The target was the TnpV protein from Pseudomonadaceae, possibly a single domain of it: MSLNSEMHEVYLSMPMEAGLMPELKGLPFWARMTHEIMMAEDPAKITVLAKAGKLERFLKQKQEALSVQARKMEREWRKLNPLEADADYLRRSIWMNHGKQAVREQLISELAKSFKTPTEH

The starting design was a 70-residue minibinder: SLPRSQLREARRVRRQVFRILARHFPAHRDEIRRRIDAIRDFSEANQLPALLVYFLLSELADQVAAEFGQ

The predicted pose of the binder on its target:
């Protein structure tokens, strides 16, 4: 059985909220991440956007912005964390994915902070 | 904080994904475990629900397949 089929079976084995899962199935990574973080940190904003018919557009815009930001931060991470000149293919692949994961963790943390209710001045 | 059922479900999903990836790439079992453990640590620190943990693991599976499938 292929890796993709086995991973899909894990997905199908998960208990799901019926009203939310079909909408999440088609969203790319940052759109899905933004939706789940908003559900945790500012669910009222999801309700407002959904009632206005603007939720998908908002999530798509976040996907585009966060994808661009992630690529920029990955380039900077590689400058700050250079790969040794004689690295083989496996070492280079591990290095690239370390950078991607570090950037992802930082952006998820920043995204979660951006949805917290600001304190008035 | 997350309900216990979400924490149990995330653990189950991590365990299943580890078994799948270790079977497909047995020479890289220790690195796969390290990366899944890093996802556990991150997801618990940020209280991510199980579905989001699955999405991170699915991305890891794609990365591992690209890296170790050569």
């Amino acid at each position: 059985m292929s890796l993709n089929s086995e991973m899909h079976e894990v997905y199908l084995s998960m208990p799901m909220e019926a009203g939310l899962m079909p909408e999440l199935k088609g969203l790319p990574f940052w759109a899905r991440m933004t939706h789940e973080i908003m559900m945790a940190e500012d669910p009222a904003k999801i309700t407002v956007l959904a009632k206005a018919g603007k939720l998908e557009r908002f999530l798509k815009q976040k996907q585009e912005a966060l994808s661009v930001q992630a690529r920029k931060m990955e380039r900077e991470w590689r400058k700050l964390n250079p790969l040794e000149a004689d690295a083989d293919y496996l070492r280079r692949s591990i290095w690239m994915n370390h950078g991607k994961q570090a950037v992802r963790e930082q952006l998820i943390s920043e995204l979660a902070k951006s949805f917290k209710t600001p304190t008035e001045h | 904080s997350l309900p216990r059922s979400q924490l149990r479900e995330a653990r189950r999903v991590r365990r299943q994904v580890f078994r799948i990836l270790a079977r497909h790439f047995p020479a890289h079992r220790d690195e796969i475990r390290r990366r899944i453990d890093a996802i556990r640590d991150f997801s618990e620190a940020n209280q991510l629900p199980a579905l989001l943990v699955y999405f991170l693991l699915s991305e890891l599976a794609d990365q591992v397949a690209a890296e170790f499938g050569q």

The site was mostly helical. The binder's first helix lay along the target's N-terminal stretch, meeting hydrophobic Leu3, Met7, Val10 and Met14 as well as polar Glu6 and Ser13. Its second helix touched target Glu105 and Ile108. Its third shared the N-terminal stretch and also reached target Arg32, Glu36, Asn97 and Arg104.

All structures and binding outcomes here were computed by a model, not measured. Each trial made one swap in the template, meaning the best design up to that point, and was judged against it.

## Trial 1: Glu67 to Ala

Binder Glu67, near the end of the third helix, rested against target Asn97. Swapping it for Ala left predicted binding about as it was. Ala67 made no lasting contact, which suggested that the glutamate had contributed little.

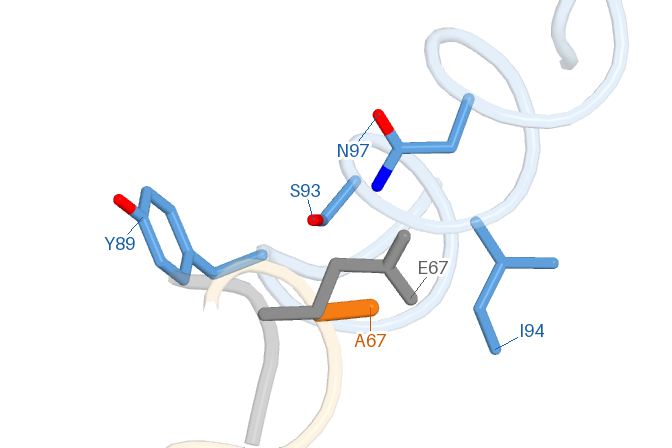
Glu67 to Ala, with the old side chain in gray, the new one in orange, and target Tyr89, Ser93, Ile94 and Asn97 in blue. In every panel, a dashed line is a polar contact in that particular model; the text goes by what most predictions agree on, which may be fewer bonds.

## Trial 2: Glu67 to Gly

Binder Glu67 to Gly removed the side chain beside target Asn97 altogether. Given this swap, the model expected essentially unaltered binding. Gly67 had no steady partner. Glycine tends to loosen helices, but that may have mattered little so near the chain's end.

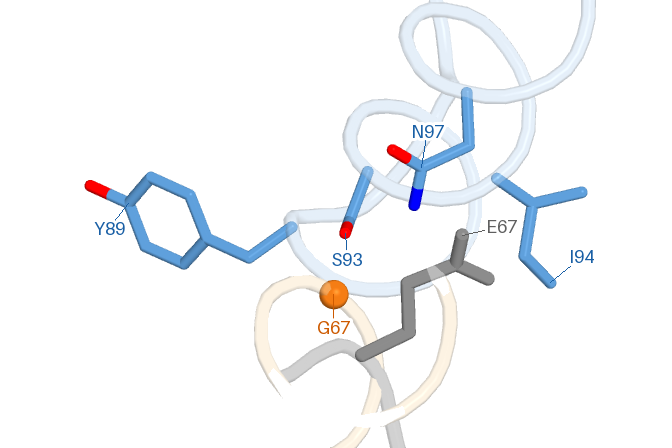
Glu67 to Gly, shown with target Tyr89, Ser93, Ile94 and Asn97.

## Trial 3: Glu67 to Tyr

Binder Glu67 to Tyr put an aromatic ring where the acid had met target Asn97. The variant's predicted binding resembled the template's. The binder shifted and Tyr67 only grazed target Tyr89, apparently finding nowhere to bury its ring. The starting design remained the template.

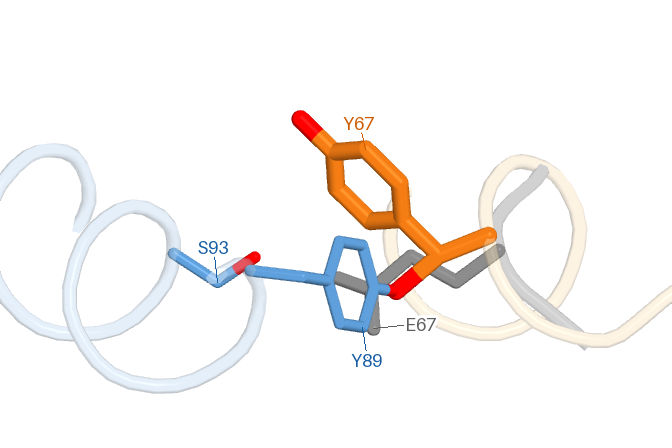
Glu67 to Tyr near target Tyr89 and Ser93, with the old binder laid onto the new pose.

## Trial 4: Leu52 to Ala

Binder Leu52, in the third helix and lying against target Glu36, was shortened to Ala. The result was a predicted improvement, and the variant became the template. Ala52 made no steady contact in this structure, so the gain may have come from removing bulk that hindered the helix's fit.

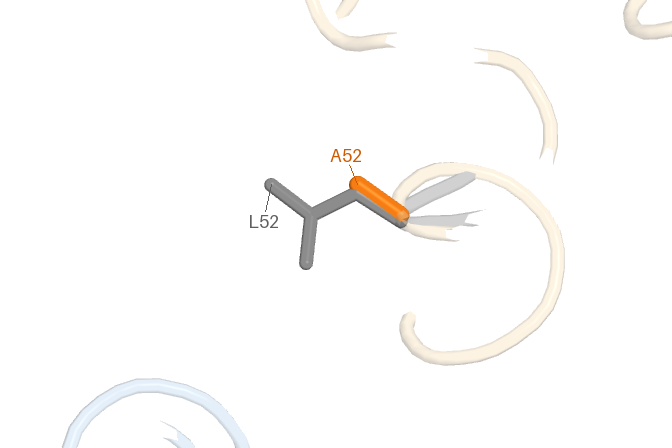
Leu52 to Ala, with the old binder laid onto the new pose and no target residue close enough to draw.

## Trial 5: Val13 to Met

Binder Val13 to Met lengthened a first-helix side chain that sat against target Val10 and Met14. Computed affinity declined from the template's. Met13 kept both partners, and binder Val17 gained contact with target Val10, so the contacts did not explain the loss. The longer, more flexible side chain may have fitted less neatly.

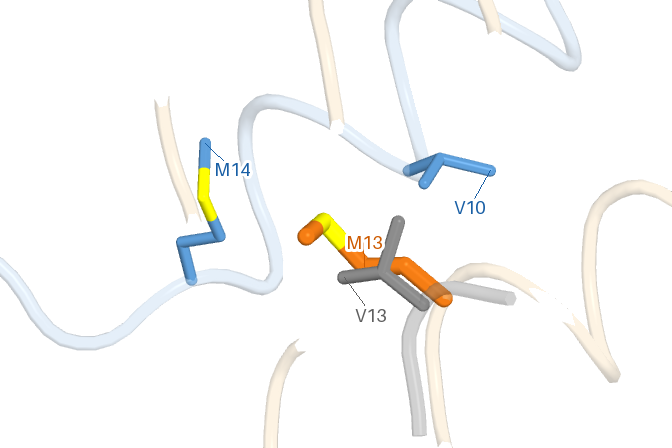
Val13 to Met, beside target Val10 and Met14.

## Trial 6: Tyr54 to Lys

Binder Tyr54, in the third helix, hydrogen-bonded to the backbone of target Met7 and nestled among target Val10, Tyr11 and Met14. Swapping it for Lys weakened predicted binding. The variant could not be placed with confidence, leaving its contacts unknown. A flexible, charged chain was plausibly a poor substitute for a ring in this largely hydrophobic patch.

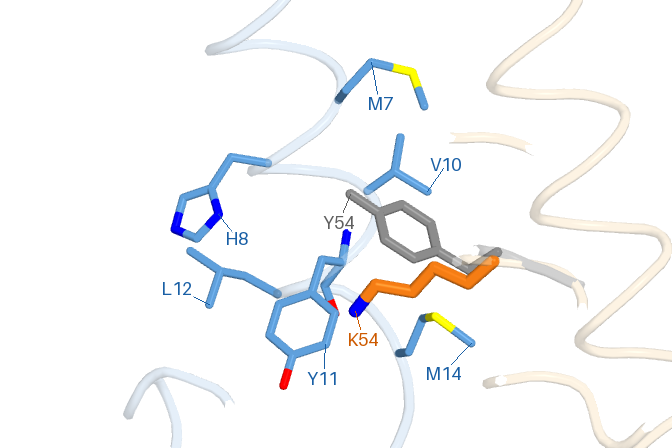
Tyr54 to Lys, laid onto the earlier design's pose, among target Met7, His8, Val10, Tyr11, Leu12 and Met14.

## Trial 7: Gln63 to Glu

In the template, third-helix Gln63 touched target Tyr89 and Arg92 and hydrogen-bonded to the target's Ser93 and Tyr89 backbone. Given Gln63 to Glu, the model expected greatly improved binding, and the swap joined Ala52 in the template.

Glu63 traded those partners for a salt bridge with target Arg104, while binder Phe55 gained contact with target Phe29 and Met33. An acid suits a neighbouring arginine, but the gain may have reflected a better seating of the whole helix, so it could not be credited to the salt bridge alone.

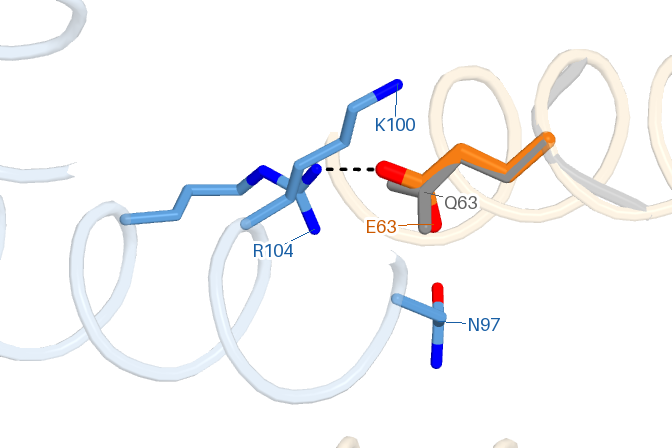
Gln63 to Glu near target Asn97, Lys100 and Arg104, with the old binder laid onto the new pose.

## Trial 8: Ala22 to Val

Binder Ala22 to Val enlarged a first-helix residue that had no steady contact with the target. Modelled binding was much like the template's, and the swap was not kept. Val22 found no partner either, so the added bulk probably lay outside the interface.

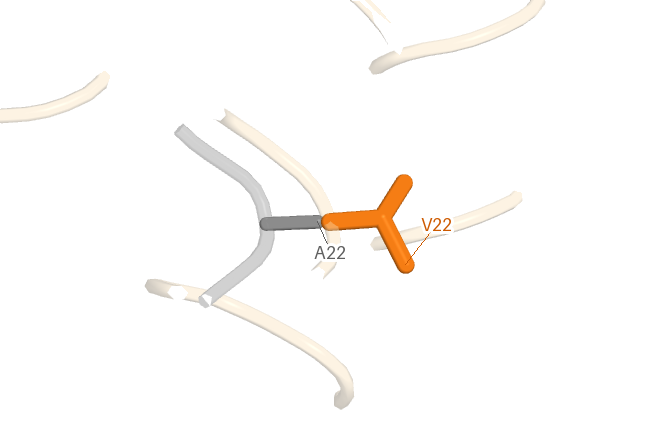
Ala22 to Val, with no target residue close enough to draw.

## Trial 9: Pro49 to Ala

Binder Pro49, in the loop before the third helix and resting on target Glu36 and Ala40, was changed to Ala. The outcome was a large decline in predicted binding. Ala49 held neither contact, and binder Phe55 lost target Phe29. Proline's rigid ring may have both supplied a packing surface and positioned the helix that followed.

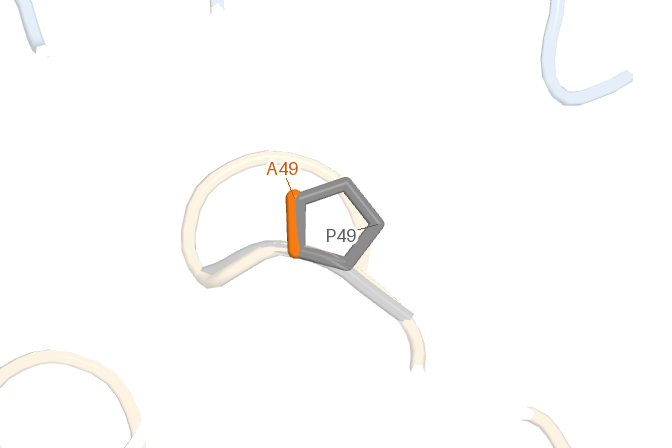
Pro49 to Ala, with the old binder laid onto the new pose and no target residue near enough to show.

## Trial 10: Tyr54 to Trp

Binder Tyr54 to Trp enlarged the ring that touched target Met7, Val10, Tyr11 and Met14 and hydrogen-bonded to the Met7 backbone. Predicted affinity fell below the template's. Trp54 kept the other partners but lost both interactions with Met7. Aromatic character alone seemed insufficient without tyrosine's shape and hydroxyl.

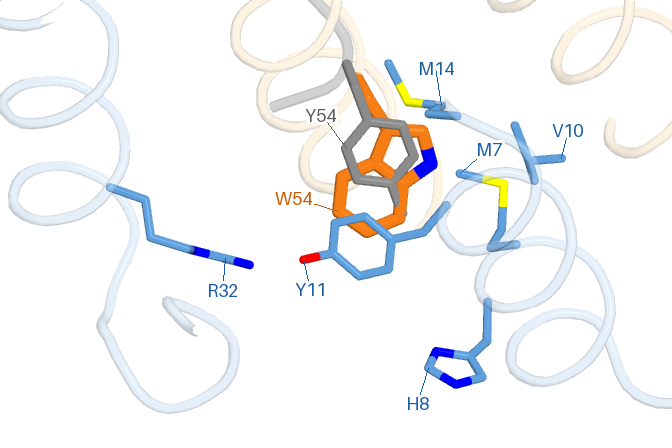
Tyr54 to Trp, among target Met7, His8, Val10, Tyr11, Met14 and Arg32.

## Trial 11: Ala52 to Glu

Binder Ala52 by now sat against target Met33. Swapping it for Glu greatly weakened predicted binding. Glu52 found no stable partner and the binder moved: its Phe42 left target Glu105 and Ile108, and its Asn46 lost a hydrogen bond to target Ser109. A longer, charged side chain probably could not be accommodated beside the methionine.

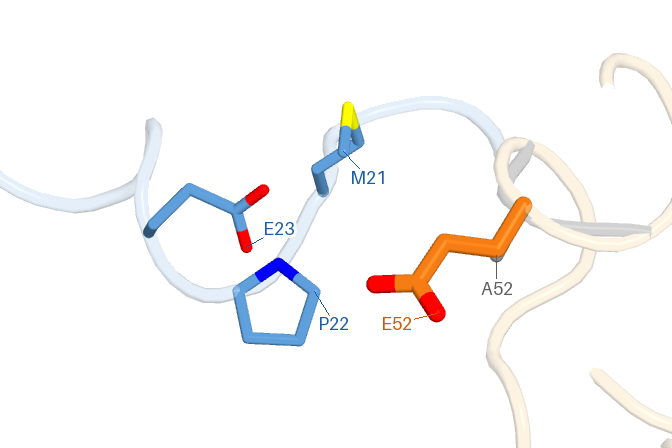
Ala52 to Glu near target Met21, Pro22 and Glu23, with the old binder laid onto the new pose.

## Trial 12: Phe55 to Gly

Binder Phe55, in the third helix, pressed against target Phe29, Arg32, Met33 and Glu36. Given Phe55 to Gly, the model expected sharply diminished binding. Gly55 only brushed Phe29 and Met33, and binder Pro49 lost target Glu36. New contacts from binder Leu56 to target Ile108 and binder Glu59 to target Arg104 did not compensate. The swap likely left a hydrophobic patch uncovered and may also have loosened the helix.

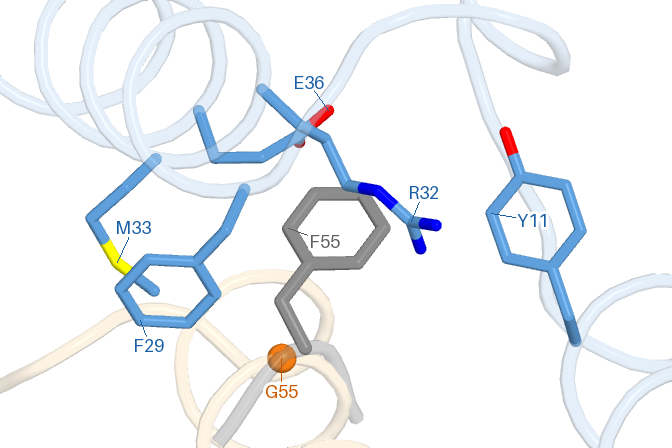
Phe55 to Gly, shown with target Tyr11, Phe29, Arg32, Met33 and Glu36.

## Trial 13: Tyr54 to Gln

Binder Tyr54 to Gln put an amide in place of the ring set among target Met7, Val10, Tyr11 and Met14. The variant's predicted binding trailed the template's by a wide margin. Gln54 retained only Tyr11 and Met14 and made no hydrogen bond to the Met7 backbone.

Elsewhere, binder Val13, Phe55 and Leu56 lost target Val10, Glu36 and Met33, respectively, while binder Ile20, Glu59 and Glu67 gained target Met7, Arg104 and Ile94. This spread of changes suggested that the tyrosine also organized the packing around it.

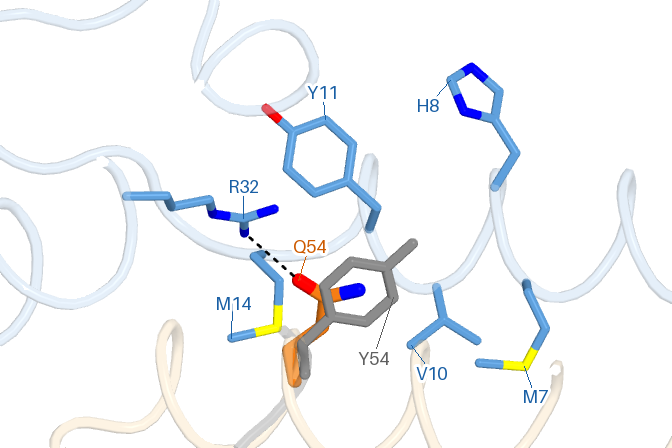
Tyr54 to Gln, among target Met7, His8, Val10, Tyr11, Met14 and Arg32.

## Trial 14: Leu57 to Ala

Binder Leu57, a third-helix residue in only glancing contact with target Met7, was trimmed to Ala. The result was a steep drop in computed binding. Ala57 still grazed Met7, and binder Asn46 lost its hydrogen bond to target Ser109. The local contacts did not explain so large a loss; the leucine may have supported the binder's own fold.

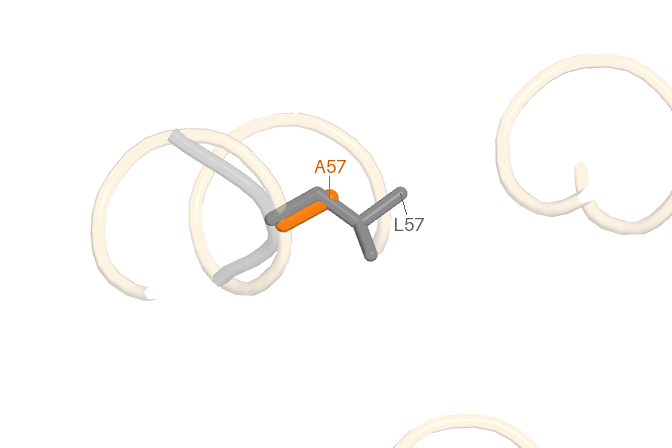
Leu57 to Ala, with no target residue close enough to draw.

## Trial 15: Ala52 to Gln

Binder Ala52 to Gln placed a longer, uncharged side chain at the contact with target Met33. Predicted affinity fell far below the template's. The binder shifted, with Gln52 hydrogen-bonding to target Gln101 and binder Arg35, Phe42 and Phe55 meeting target Tyr89, Ile94 and Arg104, respectively. The same contacts with target Glu105, Ile108 and Ser109 were lost as in the Glu52 variant. Since Leu, Glu and Gln all fared worse than Ala, size seemed a likelier cause than charge.

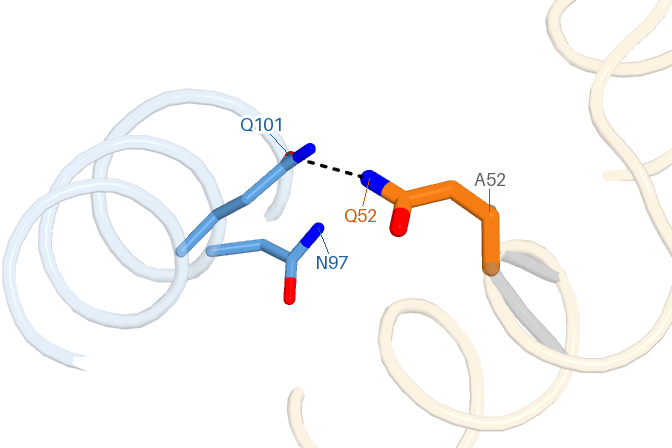
Ala52 to Gln near target Asn97 and Gln101, with the old binder laid onto the new pose.

## Trial 16: Glu63 to Asn

Binder Glu63 formed a salt bridge with target Arg104. Swapping it for the shorter, neutral Asn greatly weakened modelled binding. Asn63 lay against target Asn97, and binder Glu59 took up a salt bridge with Arg104 without rescuing the design. The lost charge may have contributed, as may asparagine's poor fit to helices.

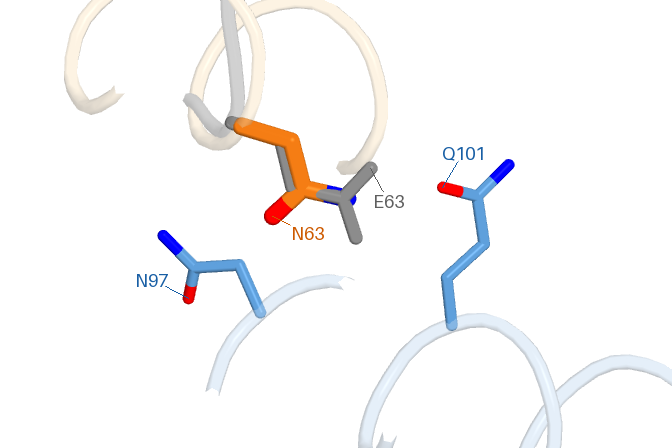
Glu63 to Asn near target Asn97 and Gln101, with the old binder laid onto the new pose.

## Trial 17: Phe55 to Leu

Binder Phe55 to Leu put a smaller, branched hydrophobe where the ring had met target Phe29, Arg32, Met33 and Glu36. The model expected improved binding, and the variant became the template. Leu55 kept all those partners except Glu36, while binder Glu59 gained contact with target Arg104 and binder Glu67 with target Ile94. Leucine probably covered the hydrophobic patch, as glycine could not, while letting the helix settle more comfortably.

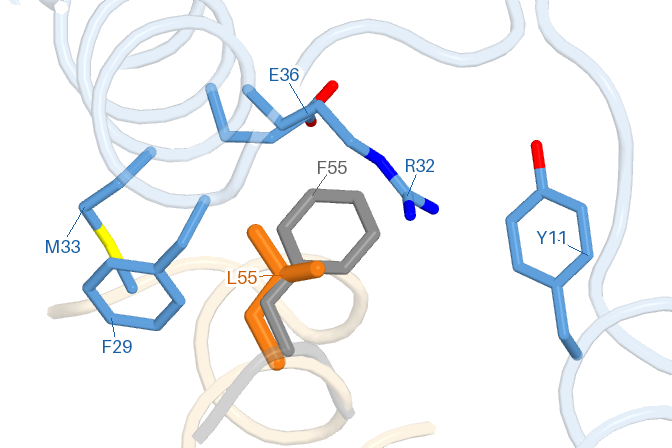
Phe55 to Leu, shown with target Tyr11, Phe29, Arg32, Met33 and Glu36.

## Trial 18: Glu63 to Thr

Binder Glu63, now touching target Asn97 as well as pairing with target Arg104, was swapped for Thr. Predicted binding resembled the template's, and Glu63 stayed. Thr63 kept only the Asn97 contact, so the salt bridge appeared dispensable in this template. The contacts did not explain why Thr was tolerated when Asn was not, though only Thr was tried alongside binder Leu55.

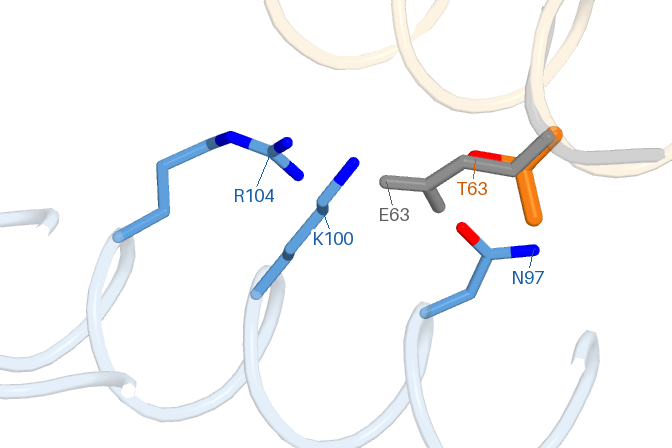
Glu63 to Thr, beside target Asn97, Lys100 and Arg104.

## The resulting design

The best design came from trial 17 and carried Leu52 to Ala, Gln63 to Glu and Phe55 to Leu, all in the third helix. It was predicted to bind far better than the starting design, with a confidently modelled interface.

Its sequence was: SLPRSQLREARRVRRQVFRILARHFPAHRDEIRRRIDAIRDFSEANQLPALAVYLLLSELADEVAAEFGQ

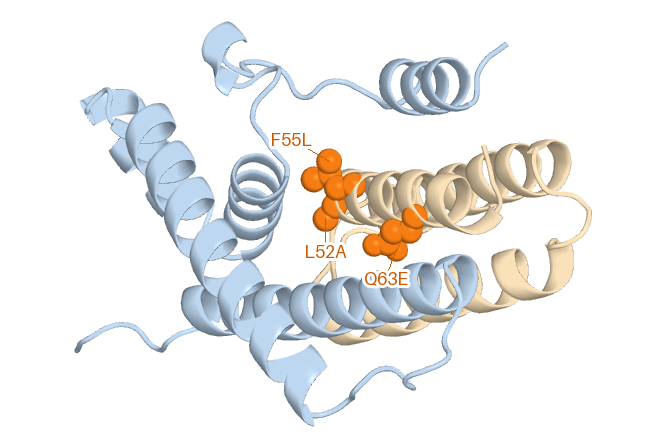
The whole final complex, with the target in pale blue, the binder in pale orange, and the side chains changed from the start as orange spheres.

## What the target wanted

The predictions favored a closely fitted third helix. Binder position 54 did best as Tyr, which covered target Met7, Val10, Tyr11 and Met14 and hydrogen-bonded to the Met7 backbone. Binder position 55 suited a medium-sized hydrophobe against target Phe29 and Met33, and position 52 a small residue beside Met33. Glu was a good choice at binder position 63, near target Arg104, although Thr did about as well in the final template.

The predictions also favored keeping binder Pro49 in the loop, compact Val13 in the first helix, and Leu57 despite its scant target contact. Binder positions 22 and 67 were indifferent to the swaps tried. The changes to avoid in the binder, on these predictions, were longer side chains at 13 and 52, Ala at 49 or 57, Lys, Trp or Gln at 54, Gly at 55, and Asn or Gln at 63.